A surface crowded with lysines and arginines poses an awkward chemical problem: a binder must compensate for their charged tips as it displaces water, while also accommodating their long, nonpolar stems. The target here, a DNA-binding phage zinc finger domain-containing protein from Streptomyces, presented such a surface, spread over loops and helices.

Target sequence: MTDPQQPAPADRSDADDVEQHACPKCDAQPGSPCRSRGAVASAYHTRRFTMVPRLKKTLRMPTPADRGPGRP

Starting antibody Fv: VH: EVQLVESGGGVVQPGGSLRLSCVASGFSVRGIVMNWVRQAPGKGLEWVAFVSYNRNNQYYAESVRGRFTISRDDSKNTVFLQMDSLRPEDTAIYYCAKDIDEDDAYAGPEAFEHWGQGTLVTVSS VL: QSALTQPASVSGSPGQSITISCTGTTSDILGFYGVSWYQQHPGKAPKAIIFDDSNRLSGISNRFSGSKFGNTASLTISGLQAEDEADYYCAALYGQYDFLFGGGTKVTVL

Predicted complex (target, then binder):
């Protein structure tokens, strides 16, 4: 199940798989990144991204730049 | 100053119901995960229930699932715990707890930053 | 059935350092999520002292330090003082929904 060789954080494929799930903490809907204080969070909530089995050992899952705060 | 004040505890017979309230002041509960944690007399802490930022999700410890309902009314800055089908083992002080702030949009910490003083629930014949 | 094991009690003299351990009963409980620590004086509500393994909450003395190695977290209290006499709980998220507390450790200052 867990793999010591994890894909790099912020991988679009990883982000797409995480976003298949609603966030149990911030209530972000599938297809949307996590939010904090009403803005796009810089990382996915741990409760959310660990729903993807290959990501259970990942320490932090940053939001990809194309979805994060401050991108063009 | 941040304050959480629980109320609604009391003595009830097995099978009875109680509704606990937790009124927050010094911060808005809106956009913050709120929890109930209990402590049986002379025992340790046990997490009970969790309600998500926008009320879309409610989660419960296995020991209370199906009997307890957590809810929130953000306009009154208040969190509730409806406790039905109460059992003697539900006897405890019930604390309301605020999740730690994610002020810098960092989605890592899981901790109970602030706690109320608790309200005692006693379930006995 | 605590999934986090703590010693029942730890004691020390004023000025000493003491350490409270917190070990998961399965191999990955603490190696994955941040550990938090709570202090509870008799008759009082718990107070958070450490989050995310080693970060002190605002207003918490630097005499309190946290660490984690593998499946064991530790809280160290240096320069032990009478007011440190309390119960101490570790806690961590497990899975997506469960929040687990250790059984608690009573600290006695001799």

Every structure and binding outcome below came from computation, and none from measurement. Binder residues are marked VH or VL and numbered sequentially along each chain; unmarked residues belong to the target. Each mutant was made from, and compared with, the working design, meaning the best one so far.

## Mutant 1: VH A107S

VH Ala107, in CDR-H3, rested against the target's Ala43 and His45. According to the prediction, the A107S mutant bound about as well as the working design. Serine kept only the His45 contact, and VH Phe50 drew away from Pro24. The added hydroxyl apparently found no useful partner, and alanine stayed.

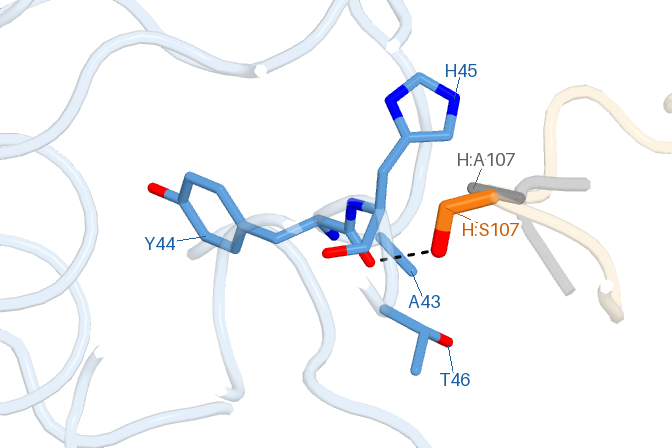
VH A107S beside target Ala43, His45 and Thr46, with the old side chain gray, the new one orange and the target residues blue. The close-ups each come from a single predicted structure, whose polar contacts are dashed; the text follows the consensus of the predictions, so the two can differ.

## Mutant 2: VH Y53W

VH Tyr53, in CDR-H2, lay against Lys25 and Cys26, and its backbone hydrogen-bonded to that of Lys25. Y53W was predicted to leave binding essentially unchanged. Tryptophan preserved these contacts and also reached Arg35, Ser36 and His45. Covering more surface does not necessarily improve a design, and the edit was not kept.

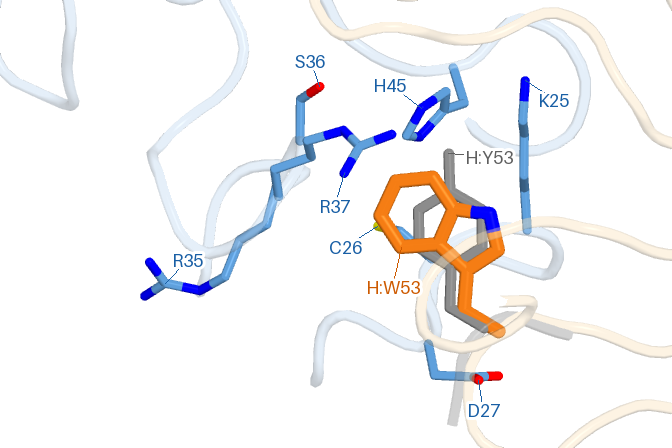
VH Y53W with target Lys25, Cys26, Arg35, Ser36 and His45.

## Mutant 3: VH F50L

The ring of VH Phe50, in CDR-H2, touched Pro24, Lys25 and Arg47. The F50L form was expected to grip the target less tightly. It could not be placed reliably on the target, so its contacts were unknown. Leucine may have lacked the reach and flat face that suited phenylalanine to this spot, and the ring was retained.

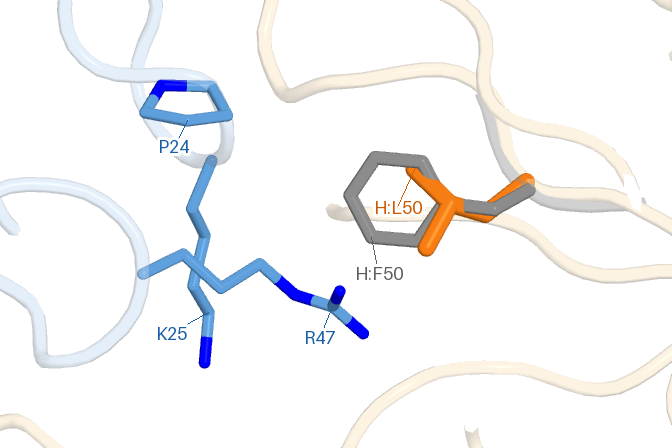
VH F50L with target Pro24, Lys25 and Arg47.

## Mutant 4: VH S52I

VH Ser52, in CDR-H2, sat against Lys25 and hydrogen-bonded to Asp27. In the prediction, the S52I mutant bound worse than the working design. No dependable bound arrangement emerged. Isoleucine has no hydroxyl to offer Asp27, and its branched bulk probably crowded a closely fitting loop. Serine remained.

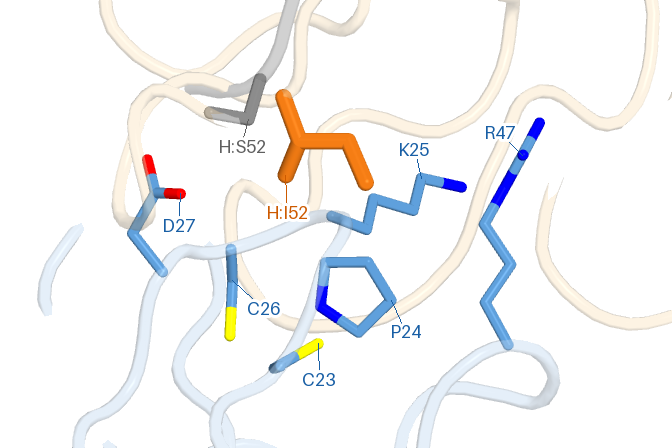
VH S52I, laid onto the earlier design's pose, near target Pro24, Lys25, Cys26 and Asp27.

## Mutant 5: VL Q96P

VL Gln96, in CDR-L3, touched Arg47 and Met51, hydrogen-bonded to the side chain and backbone of Thr50, and bonded to Arg47 through its own backbone. Against the working design, Q96P was predicted to make a better binder.

Proline gave up the Thr50 bonds but kept the backbone bond to Arg47 and the Met51 contact. Elsewhere, VH Asp104 gained backbone hydrogen bonds with Ser42, and VH Glu110 settled against Lys25. Proline restricts backbone motion, so it may have held the loop in a shape suited to binding. The edit was carried forward.

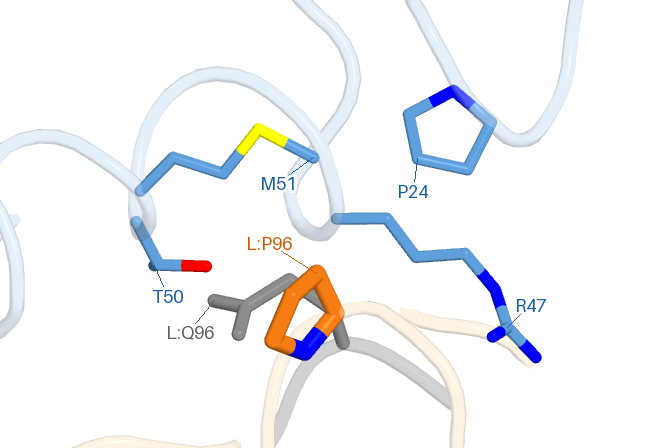
VL Q96P with target Pro24, Arg47, Thr50 and Met51.

## Mutant 6: VH N54S + VH E102D + VH P109S + VL Y33N

VH Asn54 touched Asp27 and bonded to it through the backbone. VH Glu102 formed a salt bridge with Lys25 and hydrogen bonds with Ser36, Arg37 and His45. VH Pro109 had no steady partner, and VL Tyr33 leaned on Thr50. The combined form was computed to grip about as tightly as the working design.

VH Ser54 kept the backbone bond, and VH Asp102 kept all its partners except Arg37, which paired with VH Asp101. The backbone of VH Ser109 bonded to Lys25, while VL Asn33 only grazed Thr46. Backbone bonds to Ser42 were lost nearby. Gains and losses may have cancelled, and the set was not adopted.

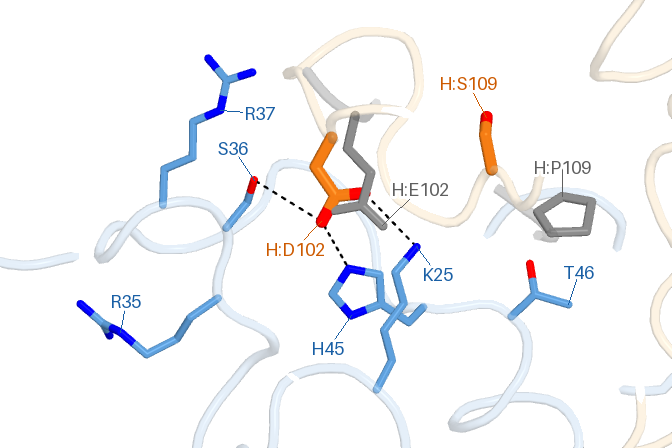
VH E102D + VH P109S with target Lys25, Ser36, Arg37 and His45.

## Mutant 7: VH Y59G

VH Tyr59, in CDR-H2, rested on Pro24. The prediction had the Y59G mutant binding better than the working design.

Glycine made no lasting contact itself. However, VH Asn57 now touched Pro24 and made a backbone hydrogen bond to Asp27, and the backbone of VL Asp98 bonded to Arg47, although CDR-H3 lost backbone bonds to Ser42 and Arg60. Removing the ring may have given neighboring residues the room or flexibility to fit better. The edit joined the working design.

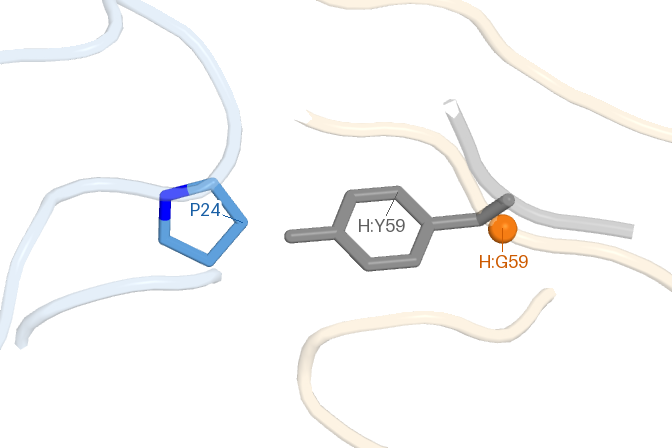
VH Y59G beside target Pro24.

## Mutant 8: VL P96R

VL Pro96 touched Met51 and held Arg47 by a backbone hydrogen bond. P96R was predicted to leave a far poorer binder. Arginine retained both contacts, but VH Phe50 lost Pro24, VH Asn57 lost its backbone bond to Asp27, and VL Tyr97 lost Met51. Like the original glutamine, arginine lacks proline's rigidity, and it also brought positive charge close to Arg47, a plausible further penalty. Proline stayed.

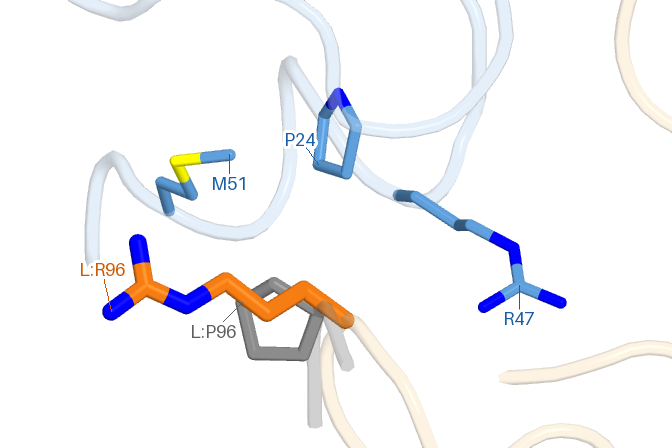
VL P96R with target Pro24, Arg47 and Met51.

## Mutant 9: VL L93Y

VL Leu93, in CDR-L3, lay against Thr46 and Arg47. The L93Y form was modelled as holding the target about as tightly. Tyrosine touched the same residues, while VL Phe32 lost contact with Lys56. The larger side chain seemed to fit without adding anything, and leucine was retained.

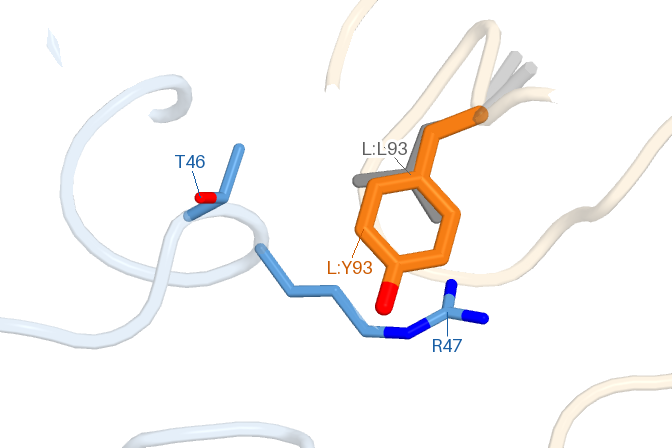
VL L93Y with target Thr46 and Arg47.

## Mutant 10: VH Y53M + VH N54S + VL F32Y + VL G34F

VH Tyr53 now contacted Lys25, Cys26 and His45, and VH Asn54 contacted Asp27. In CDR-L1, VL Phe32 lay along Lys56 and Lys57, while VL Gly34 had no steady contact. According to the prediction, this mutant bound better than the working design.

VL Phe34 reached Leu59 and Arg60. The other edited residues kept their partners, except that VH Met53 let go of His45; VH Phe50 also lost Pro24. A new ring against a leucine and an arginine stem is an attractive explanation, but no mutant tested it alone, so the credit belongs to the group. All four edits were carried forward.

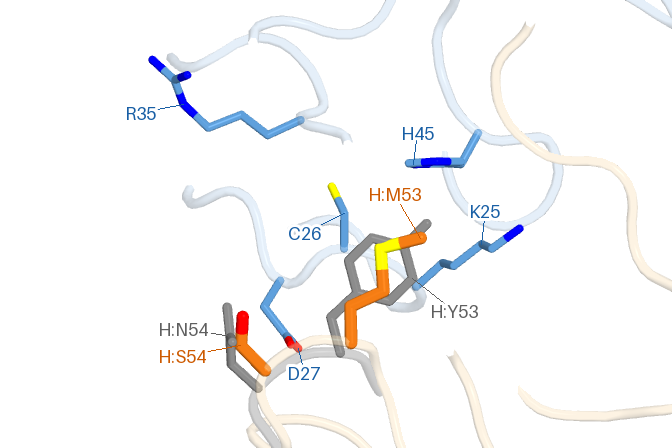
VH Y53M + VH N54S with target Lys25, Cys26, Asp27 and His45.

## Mutant 11: VH F50L

In the updated working design, VH Phe50 touched only Arg47. Here F50L was predicted to make a much poorer binder. Leucine scarcely reached Arg47, which suggests that a broad ring against this arginine mattered in both backgrounds. A residue with few partners can still be important, and phenylalanine stayed.

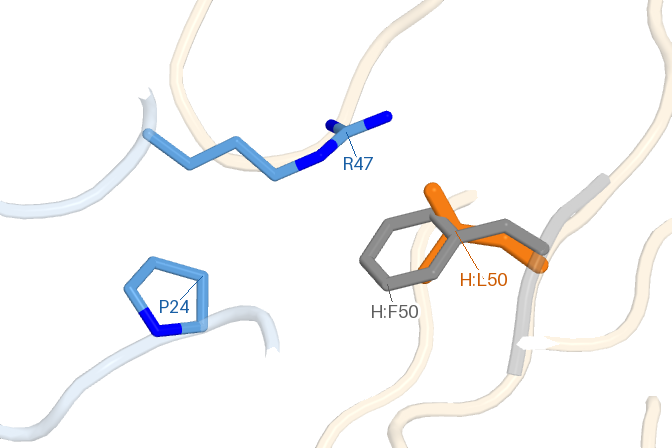
VH F50L with target Pro24 and Arg47.

## Mutant 12: VH E110D

VH Glu110, in CDR-H3, lay against Lys25 and formed a salt bridge with Arg47. The E110D form was expected to grip about as tightly as before. Aspartate made salt bridges with both residues, so the shorter acid apparently still had enough reach. Glutamate was kept.

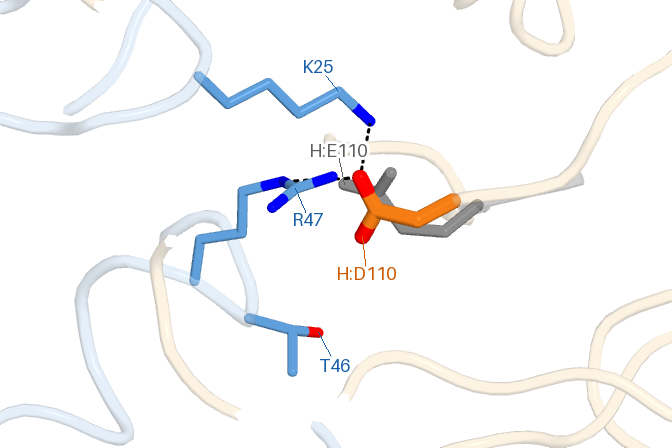
VH E110D with target Lys25, Thr46 and Arg47.

## Mutant 13: VH E102D

VH Glu102, in CDR-H3, paired with Lys25 and both touched and hydrogen-bonded to Ser36 and His45. Predicted binding of the E102D mutant hardly differed from that of the working design. This time aspartate merely brushed Ser36, hinting that the lost interactions had brought little net benefit. The edit was not kept.

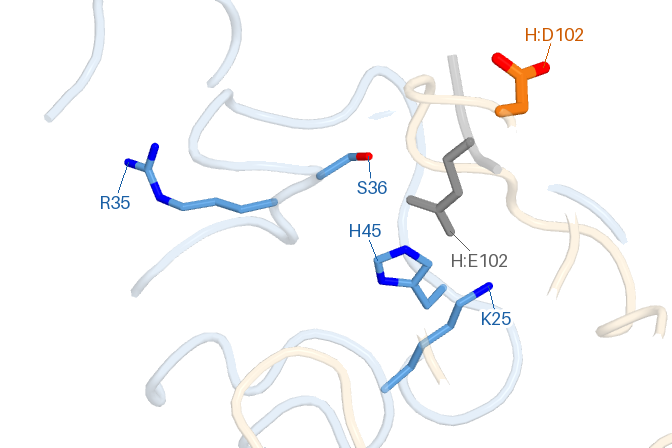
VH E102D with target Lys25, Ser36 and His45.

## Mutant 14: VH S54N

VH Ser54 touched Asp27 and bonded to it through the backbone. The reversion S54N was predicted to leave binding much the same. Asparagine kept both contacts and added a hydrogen bond to the Cys26 backbone. Serine stayed, though it had probably contributed little to the gain in mutant 10.

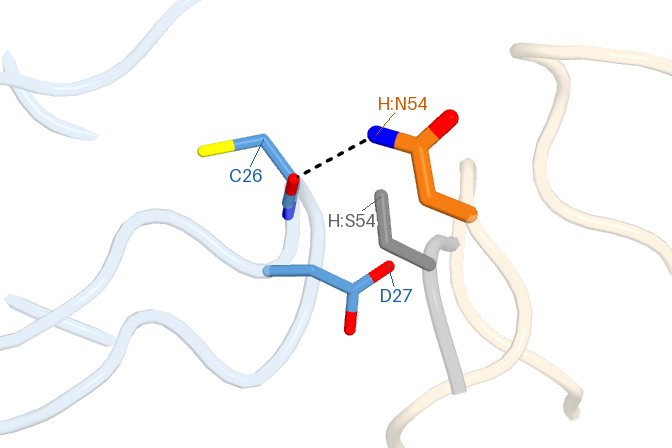
VH S54N with target Cys26 and Asp27.

## Mutant 15: VH E102A

This edit removed the acid with which VH Glu102 engaged Lys25, Ser36 and His45. The E102A form was computed to hold on about as tightly. Alanine made only a backbone hydrogen bond to Ser36, and VH Asp104 gained one to Ser42. With VH Asp99 also paired to Lys25, this acid may have been redundant. The working design was unchanged.

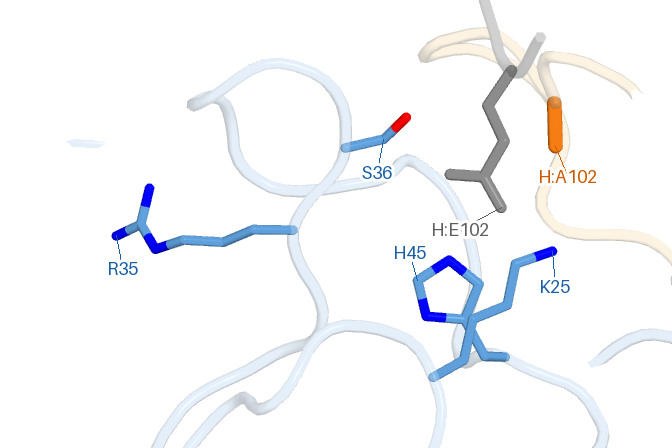
VH E102A with target Lys25, Ser36 and His45.

## Mutant 16: VH Y106I

VH Tyr106, in CDR-H3, rested against Arg60. By the prediction, the Y106I mutant bound about as well as the working design. Isoleucine made only glancing contact with Arg60, so this pairing of ring and arginine seemed to matter less than the one at VH Phe50. Tyrosine remained.

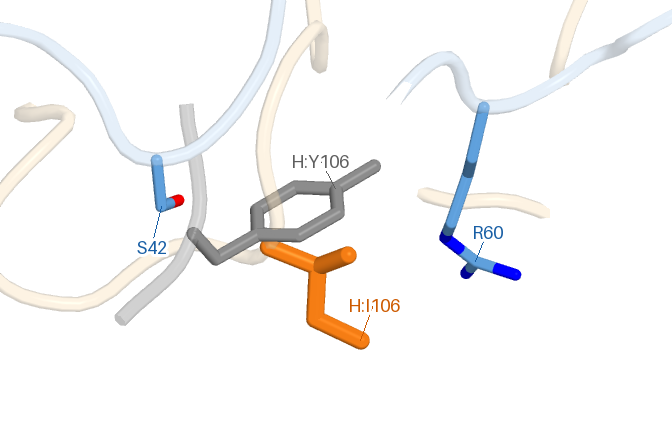
VH Y106I with target Ser42 and Arg60.

## Mutant 17: VL D28E

VL Asp28, in CDR-L1, touched Lys57. D28E was predicted to make neither a better nor a poorer binder. Glutamate had no persistent contact, suggesting that the original one contributed little. Aspartate was retained.

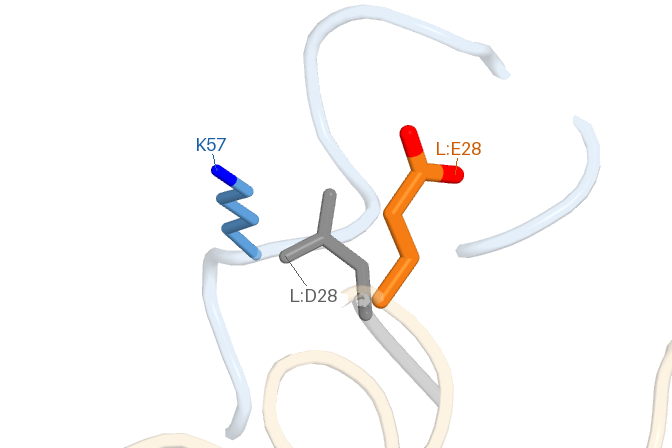
VL D28E beside target Lys57.

## Mutant 18: VL F99L

VL Phe99, in CDR-L3, had no steady contact with the target. The F99L form was expected to grip with similar strength. Leucine just brushed Arg47, while VH Asp104 gained a backbone bond to Ser42 and VH Ala107 lost Ala43. These shifts appeared minor, and the edit was not adopted.

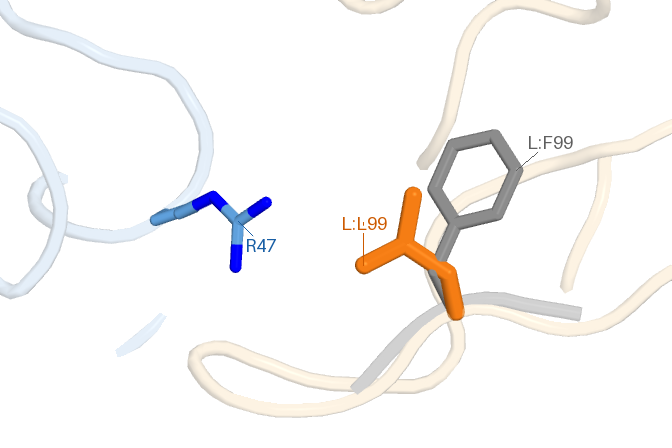
VL F99L beside target Arg47.

## What the predictions favor

The best design overall was mutant 10, carrying VH Y53M + N54S + Y59G and VL F32Y + G34F + Q96P. It was predicted to bind far better than the start, with moderate confidence in its modelled interface.

Final design: VH: EVQLVESGGGVVQPGGSLRLSCVASGFSVRGIVMNWVRQAPGKGLEWVAFVSMSRNNQGYAESVRGRFTISRDDSKNTVFLQMDSLRPEDTAIYYCAKDIDEDDAYAGPEAFEHWGQGTLVTVSS VL: QSALTQPASVSGSPGQSITISCTGTTSDILGYYFVSWYQQHPGKAPKAIIFDDSNRLSGISNRFSGSKFGNTASLTISGLQAEDEADYYCAALYGPYDFLFGGGTKVTVL

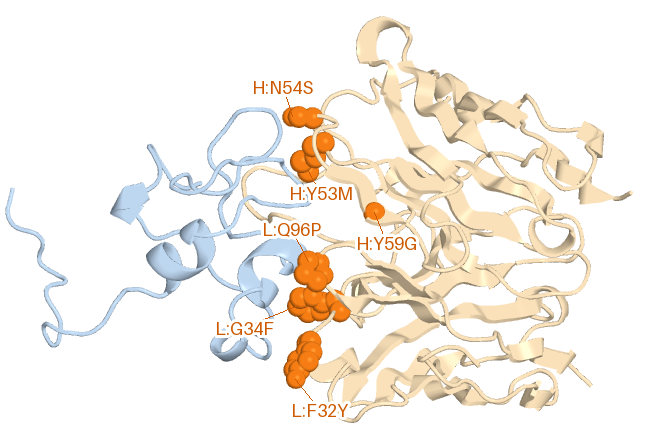
The whole final complex, with the target pale blue, the binder pale orange and the side chains that differ from the start as orange spheres.

The predictions favor a binder built around the target's Pro24 to Asp27 loop and Arg47. CDR-H2 holds the loop largely through backbone hydrogen bonds, which may explain the latitude at VH 53 and 54, but small, polar serine is preferred at VH 52. Acids at VH 99 and 110 meet Lys25 and Arg47, although removing those charges was never tested. Against Arg47, an aromatic ring at VH 50 is strongly favored over leucine.

Around this core, the predictions favor proline at VL 96 and glycine at VH 59, and possibly a ring at VL 34 to cover Leu59 and Arg60. They argue against shrinking VH 50, putting branched, nonpolar bulk at VH 52, or placing arginine at VL 96. The substitutions tried at VH 102, 106 and 107 and at VL 28, 93 and 99 made little predicted difference, so a visible contact, even a salt bridge, is not enough to show that this target needs it.